# Side-chain edits in a minibinder against a DUF4296 protein

The target is a DUF4296 domain-containing protein from Ignavibacteria.

Target sequence: MKPVKKDSKIILCSLILLFFSLSCNKNKLSEDVAVKVYVEKIVVEEKYATQPDSIVFYKSKIFSKYNTSEEALKLFMYDLGFKSEFWNNFFKKADEYLIQLKKDRVID

Starting 70-residue binder: MSELARIFRAASGYEDRIKLFKSAIQAIHAALENPETAQELIPRAIDLISSPDFRFDPDVEEFVEEVERL

This is the structural model for those sequences.
Amino acid sequence: MKPVKKDSKIILCSLILLFFSLSCNKNKLSEDVAVKVYVEKIVVEEKYATQPDSIVFYKSKIFSKYNTSEEALKLFMYDLGFKSEFWNNFFKKADEYLIQLKKDRVID
Amino acid sequence: MSELARIFRAASGYEDRIKLFKSAIQAIHAALENPETAQELIPRAIDLISSPDFRFDPDVEEFVEEVERL
């Protein structure tokens, strides 16, 4: 029987990864991160509206920076869309973040 | 409701996109008493208005008009 110890380590690592996957269900976007990801995404899409390759490139950098994905943001927005008070608060924070980006001359 | 159509027609740049997205869901919330009634409209609004080409998409324009009739 080949590497029983190696198979045991693989099984243990698989269980640890499965456990992290269950904890990764808790790795849904936090609101504060979602605000930043959403705003930065919209800014990039509008800035590079005529340059689709630039949109893809800079959006991937945003998602990498926040360790997330466009799908994760969409799922966050779906859940948020049914919660009117949280919807309103999210966009209050988004507006504040946008103002900060302009103030820091990150955007126009 | 007429506010949403005005925002859509005037939308230019990232500030107006954010405002349109916020206002579309707020309009659905205001028109519908029950979140279950909104269950089909909210995901559809999110999908349609999230697109960077929303201004040129006749499906978005039609959707805005549908929400106005609520």

Every structure here is predicted, and every binding outcome is computed from those structures rather than measured.

## The binder's second and fourth helices

The first design makes the edit I25V in helix 2, where the isoleucine rests against target G81 and W87. Given this edit, the variant is expected to fall short of the starting binder in binding the target. Valine keeps both partners but, with one carbon fewer, probably fills the space less well.

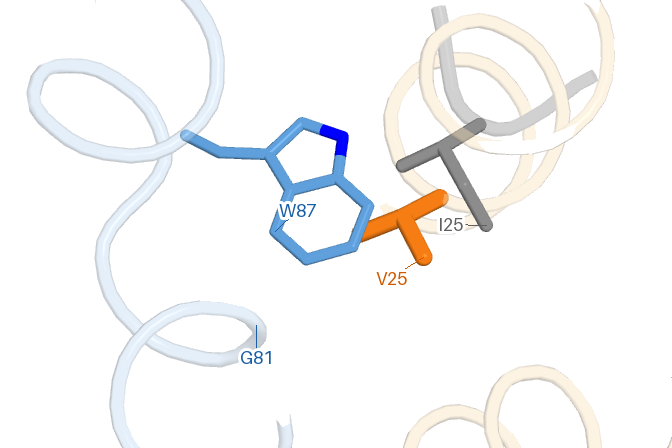
I25V beside target G81 and W87, with the old side chain gray, the new one orange and target residues blue. Here and below, any dashes link polar atoms that lie close in one sampled model; the discussion ignores those that don't recur across predictions.

The next design combines Y14F, R17M, F54Y and R55L. Binder Y14 lies against target I42, V43, E46, L98 and I107 and hydrogen-bonds to the D108 backbone. Binder R17 forms salt bridges with target E45 and E46, while R55 pairs with E46 and F54 grazes it. In this variant, the predicted interaction is greatly weakened, and no reliable pose emerges. Removing both arginines from an acidic patch may contribute.

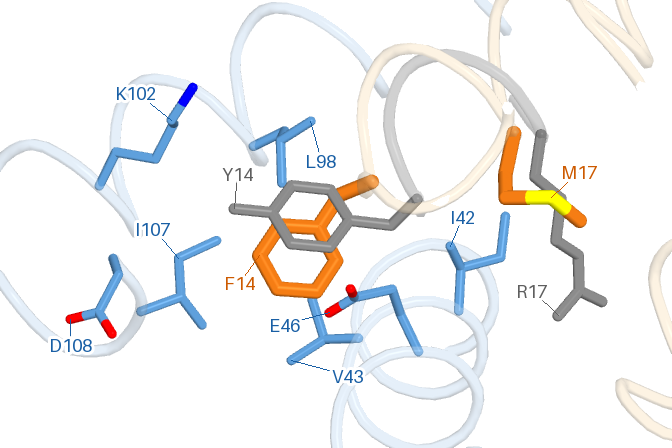
Y14F and R17M near target I42, E46, L98 and D108.

F54L alone changes the helix 4 residue that grazes target E46. Introducing it is predicted to lower binding sharply. Leucine makes no consistent target contact, but so marginal a loss hardly explains the result. The phenylalanine may support the binder's own fold.

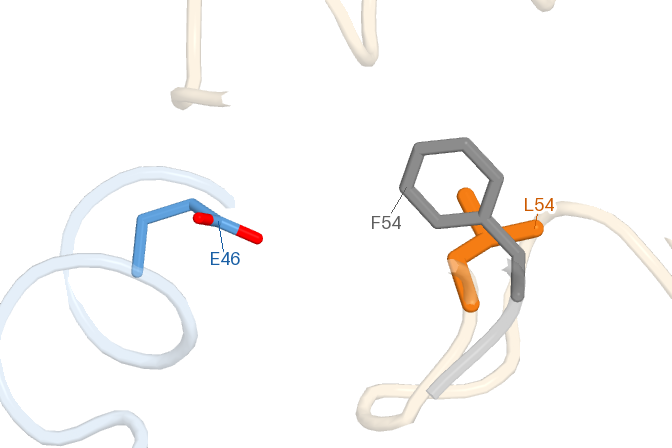
F54L near target E46.

## Around target F82, W87 and F91

Binder I18 nestles against target Y38, I42 and F91, while binder Q39 and I42 meet target F82 and P35 skims it. With I18L, P35M, Q39Y and I42M together, the resulting design is predicted to be a far looser binder than the current lead, still the starting sequence. It has no dependable pose from which to trace a cause.

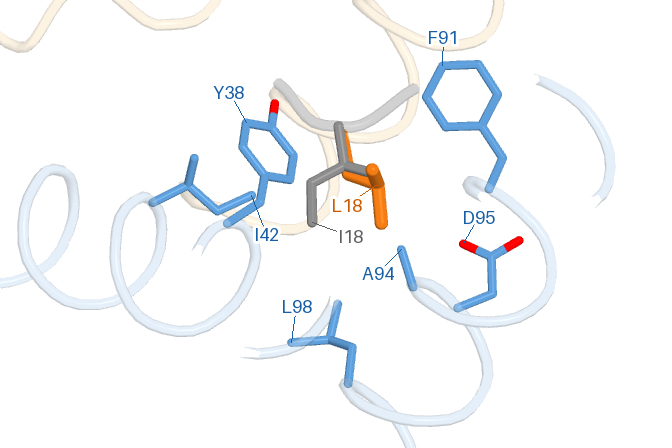
I18L among target Y38, I42, F91 and A94.

E15R, I25P, H29N and F54N alter a salt bridge to target K102, the contact with G81 and W87, a histidine hydrogen-bonded to the G81 backbone, and the light touch on E46, respectively. Predicted binding after these edits is much reduced, and the binder's placement is uncertain. Proline within helix 2 is a plausible cause, since it interrupts backbone hydrogen bonding.

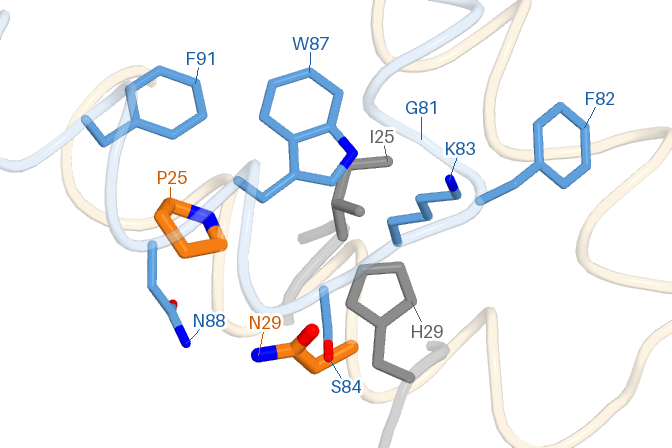
H29N and I25P near target G81, S84 and W87.

I18L returns with A38K, P43F and I46L in helix 3, where A38 brushes target F82, P43 meets Y78 and F82, and I46 meets M77 and Y78. Given these edits, the variant is expected to fall far short of the current lead. Binder L18 trades target I42 for A94 and D95, F43 loses F82, L46 keeps its partners and K38 finds no lasting one. The hydrophobic surfaces may fit less well, though no edit is isolated.

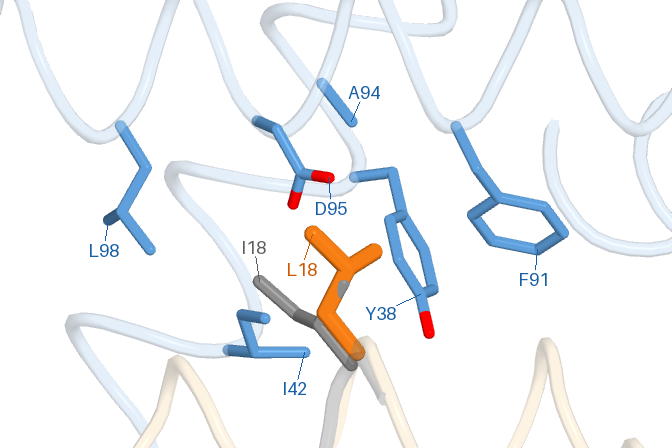
I18L near target Y38, I42, F91, A94 and D95.

## Charged and polar contacts

E15R alone reverses the charge of the glutamate paired with target K102. In this variant, the modelled interaction is weakened. Arginine pairs with target D95 and leans on L98, while binder Y14 loses target I42. The new salt bridge apparently does not compensate for the old one.

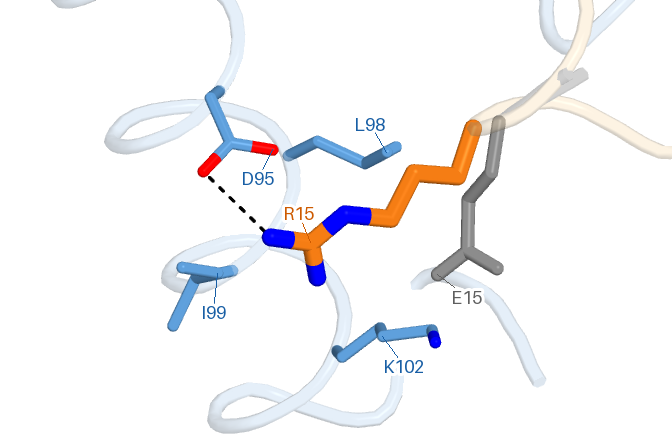
E15R near target D95, L98 and K102.

D47T replaces a helix 3 aspartate that forms a salt bridge with target K74 and both touches and hydrogen-bonds to Y78. Introducing it is predicted to lower binding. Threonine retains only the hydrogen bond, so the lost charge and packing are likely reasons.

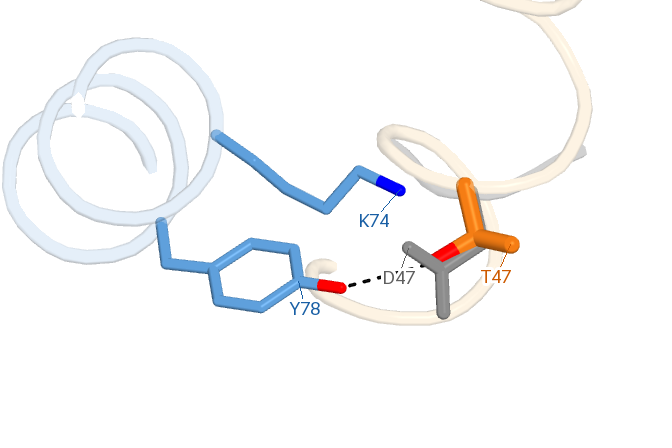
D47T beside target K74 and Y78.

Next come R17V, F21Q, K22R and P35D. Binder R17 pairs with target E45 and E46 but lies near the like-charged K41. Binder F21 sits among target Y38, M77, W87 and F91, K22 contacts W87 and F91, and P35 skims F82. The resulting design is predicted to be a tighter binder than the current lead and replaces it, carrying all four edits forward. V17 touches target I42 and E46, Q21 hydrogen-bonds to Y38, R22 gains a salt bridge with D95, and D35 has no regular partner. Relief of repulsion and the new polar contacts may both help, but their shares cannot be separated.

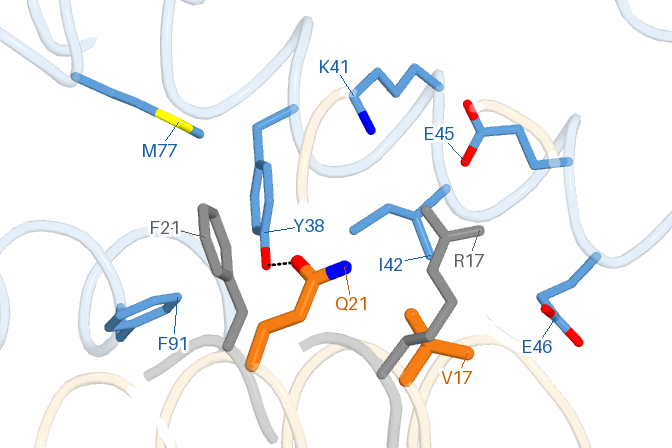
R17V and F21Q near target Y38, K41, I42, E46 and F91.

Y14F, Q21R, I25F and D47Q follow. Binder Y14 covers the target patch around I42 and L98, Q21 bonds to Y38, I25 now meets W87 and F91, and D47 engages K74 and Y78. Predicted binding after these edits is greatly reduced, with no trustworthy pose. Larger side chains at binder positions 21 and 25 may crowd the interface.

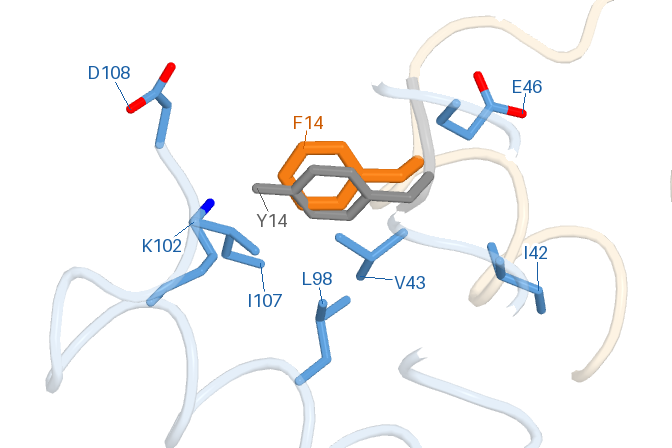
Y14F near target I42, V43, E46, L98 and I107.

## Around target G81 and E46

I25L reshapes the side chain lying against target W87 and F91 without changing its size. Given this edit, the variant is expected to surpass the current lead in binding, and it becomes the new lead. Leucine reaches target G81 as well as both rings, and binder I18 gains target F91 and A94, although Y14 loses V43 and I107. Branching farther from the backbone probably suits this space, and leucine also favors helices.

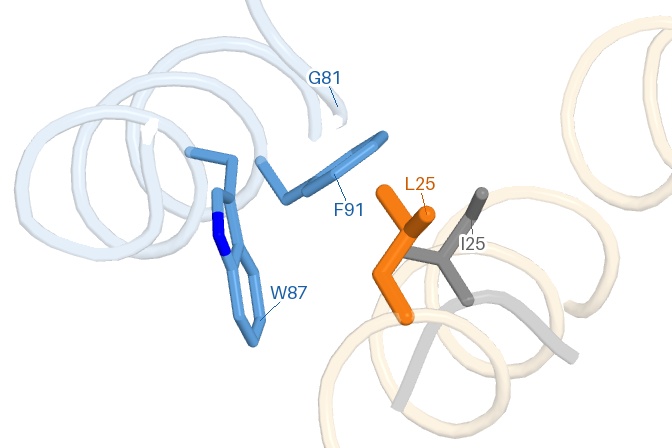
I25L among target G81, W87 and F91.

L25V shortens the residue that now spans target G81, W87 and F91. In this variant, the predicted interaction is greatly weakened. Valine reaches only W87, and binder I18, Q26 and H29 also lose contacts. As in the first design, it seems too short for the site.

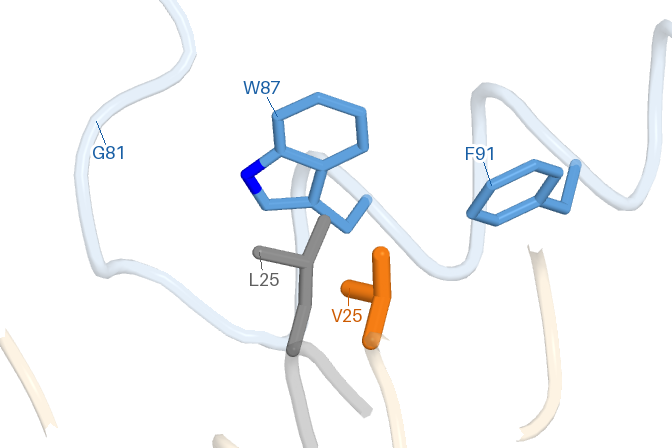
L25V among target G81, W87 and F91.

F54W enlarges a residue with no consistent target contact in the current lead. Introducing it is predicted to lower binding substantially. Tryptophan only brushes target E46, while binder L25 loses G81 and S50 loses a backbone hydrogen bond to target K41. As with leucine here, the effect is probably indirect, perhaps through altered packing of the binder's helices.

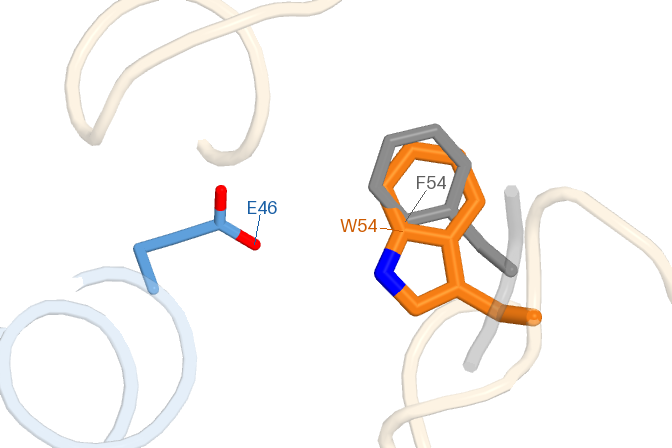
F54W near target E46, with the preceding binder superposed on the variant's pose.

Q21M, H29L, I42L and P43A change binder residues that respectively hydrogen-bond to target Y38, hydrogen-bond to the G81 backbone, cover G81 and F82, and touch Y78. The resulting design is predicted to be a far looser binder than the current lead, and its pose is unresolved. Methionine and leucine cannot reproduce those two hydrogen bonds, which may contribute.

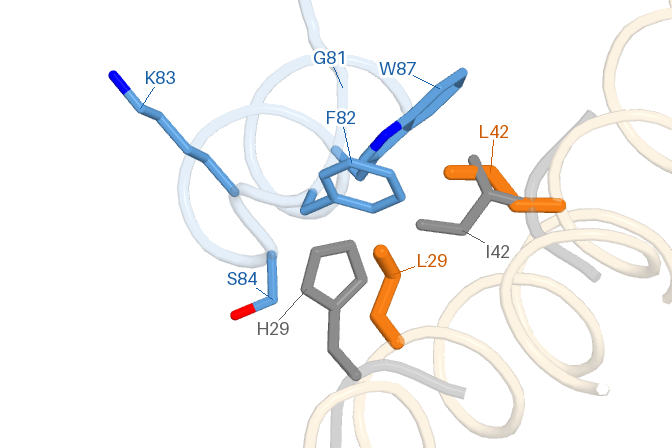
H29L and I42L near target G81, F82, S84 and W87.

## The flanks of the interface

In the next design, Y14F, R22E, Q26R and I42V alter contacts with target I42, E46 and L98, with N88 and F91, with W87, and with G81 and F82, respectively. Predicted binding after these edits is much reduced, and no credible pose appears. Every design containing Y14F fares this way, but the edit never occurs alone, so the hydroxyl's importance remains uncertain.

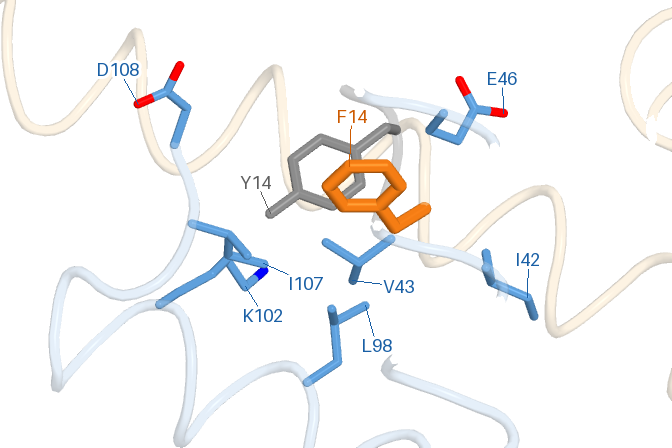
Y14F near target I42, E46 and L98.

E15W replaces the glutamate that touches target L98 and pairs with K102. Given this edit, the variant is expected to fall far short of the current lead. Tryptophan lies against target L98 and I99, but the salt bridge disappears, and binder Y14 and I18 lose target I42 and A94, respectively. Extra hydrophobic surface seems a poor substitute for the charge pair.

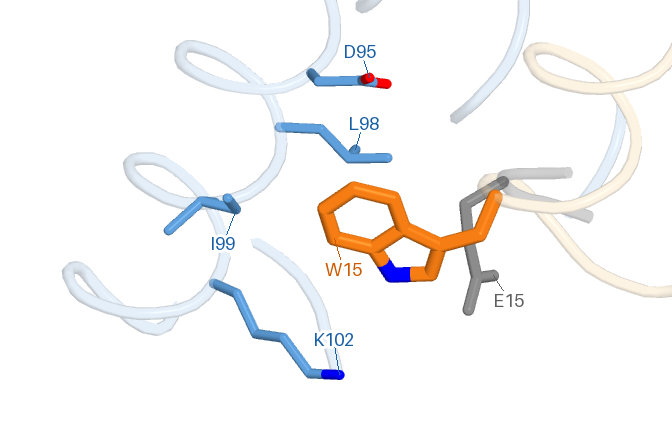
E15W near target L98, I99 and K102.

H29F, Q39E, D47G and P52R come together. Binder H29 and D47 hydrogen-bond to target G81 and Y78, Q39 grazes F82, and P52 rests on target I42, E45 and E46. In this variant, the modelled interaction is greatly weakened. F29 lies along target F82 to S84 and W87, and E39 meets F82, but both hydrogen bonds vanish and R52 makes only glancing contacts. These losses, and glycine's poor helix propensity, may outweigh the added packing.

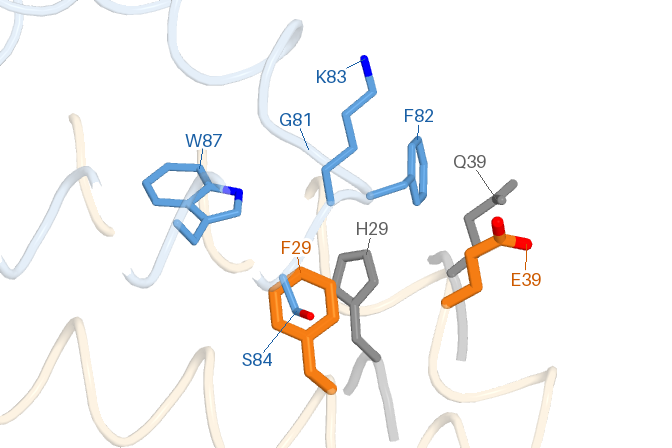
H29F and Q39E near target G81, F82, S84 and W87.

I18T, R22F, H29Y and I46V change binder residues facing target Y38, F91 and A94; N88 and F91; G81, F82, S84 and W87; and M77 and Y78, respectively. Introducing them is predicted to lower binding severely, leaving no reliable pose. Shrinking two isoleucines could leave gaps against the target's hydrophobic surface, although the other edits may matter as much.

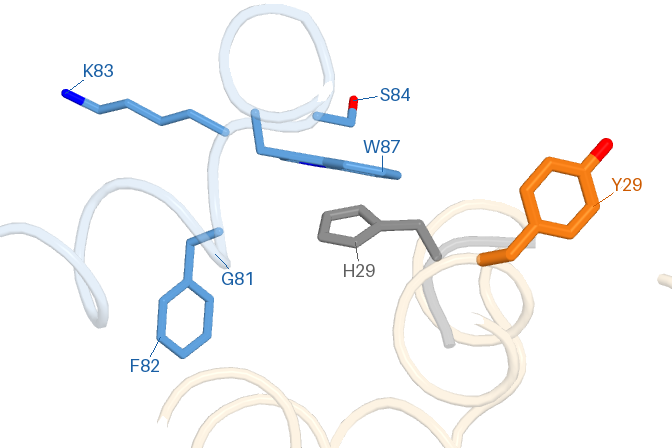
H29Y near target G81, F82 and W87, superposed on the earlier design's pose.

E15P again replaces the partner of target L98 and K102. The resulting design is predicted to be a far looser binder than the current lead, and cannot be placed with confidence. Like arginine and tryptophan, proline offers K102 no negative charge, and it may also distort helix 2.

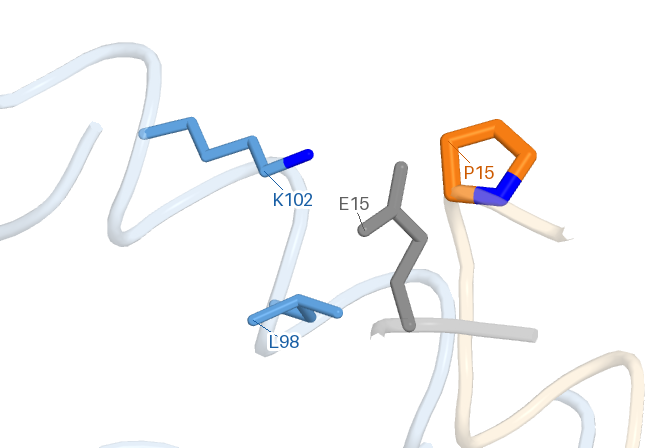
E15P near target L98 and K102, superposed on the earlier design's pose.

## The interface as a whole

The best design carries R17V, F21Q, K22R, I25L and P35D. Its modelled interface is confident, and its predicted binding is far better than that of the starting binder.

Final sequence: MSELARIFRAASGYEDVIKLQRSALQAIHAALENDETAQELIPRAIDLISSPDFRFDPDVEEFVEEVERL

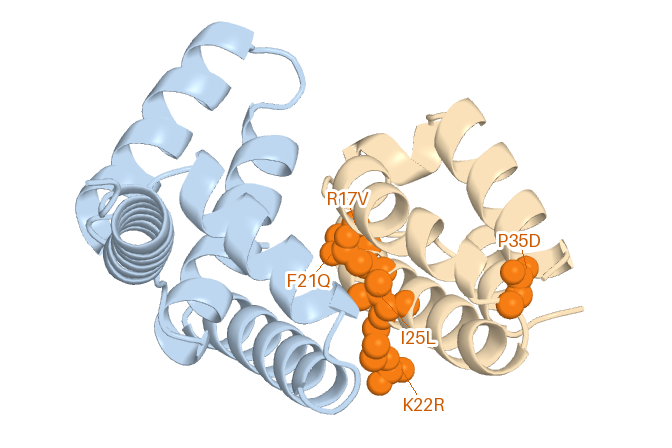
The final complex, with the target pale blue, the binder pale orange and the side chains that differ from the start as orange spheres.

The predictions favor close-fitting hydrophobic side chains along helices 2 and 3. The clearest preference is at binder position 25, where leucine spans target G81, W87 and F91 better than isoleucine or valine. Binder Y14, V17 and I18 cover the target surface around Y38, I42, F91 and L98, while binder I42, P43 and I46 cover M77, Y78, G81 and F82.

Among polar contacts, single edits support glutamate at binder position 15, opposite target K102, and aspartate at 47, beside Y78. Binder Q21 and H29 hydrogen-bond to target Y38 and the G81 backbone, R22 lies on N88 and F91, and R55 pairs with E46, although none is tested alone. Binder F54 is best retained despite its scant contact. The predictions disfavor valine at 25, loss of either acidic side chain and proline in helix 2, and, less certainly, exchanging hydrogen-bonding residues for hydrophobic ones.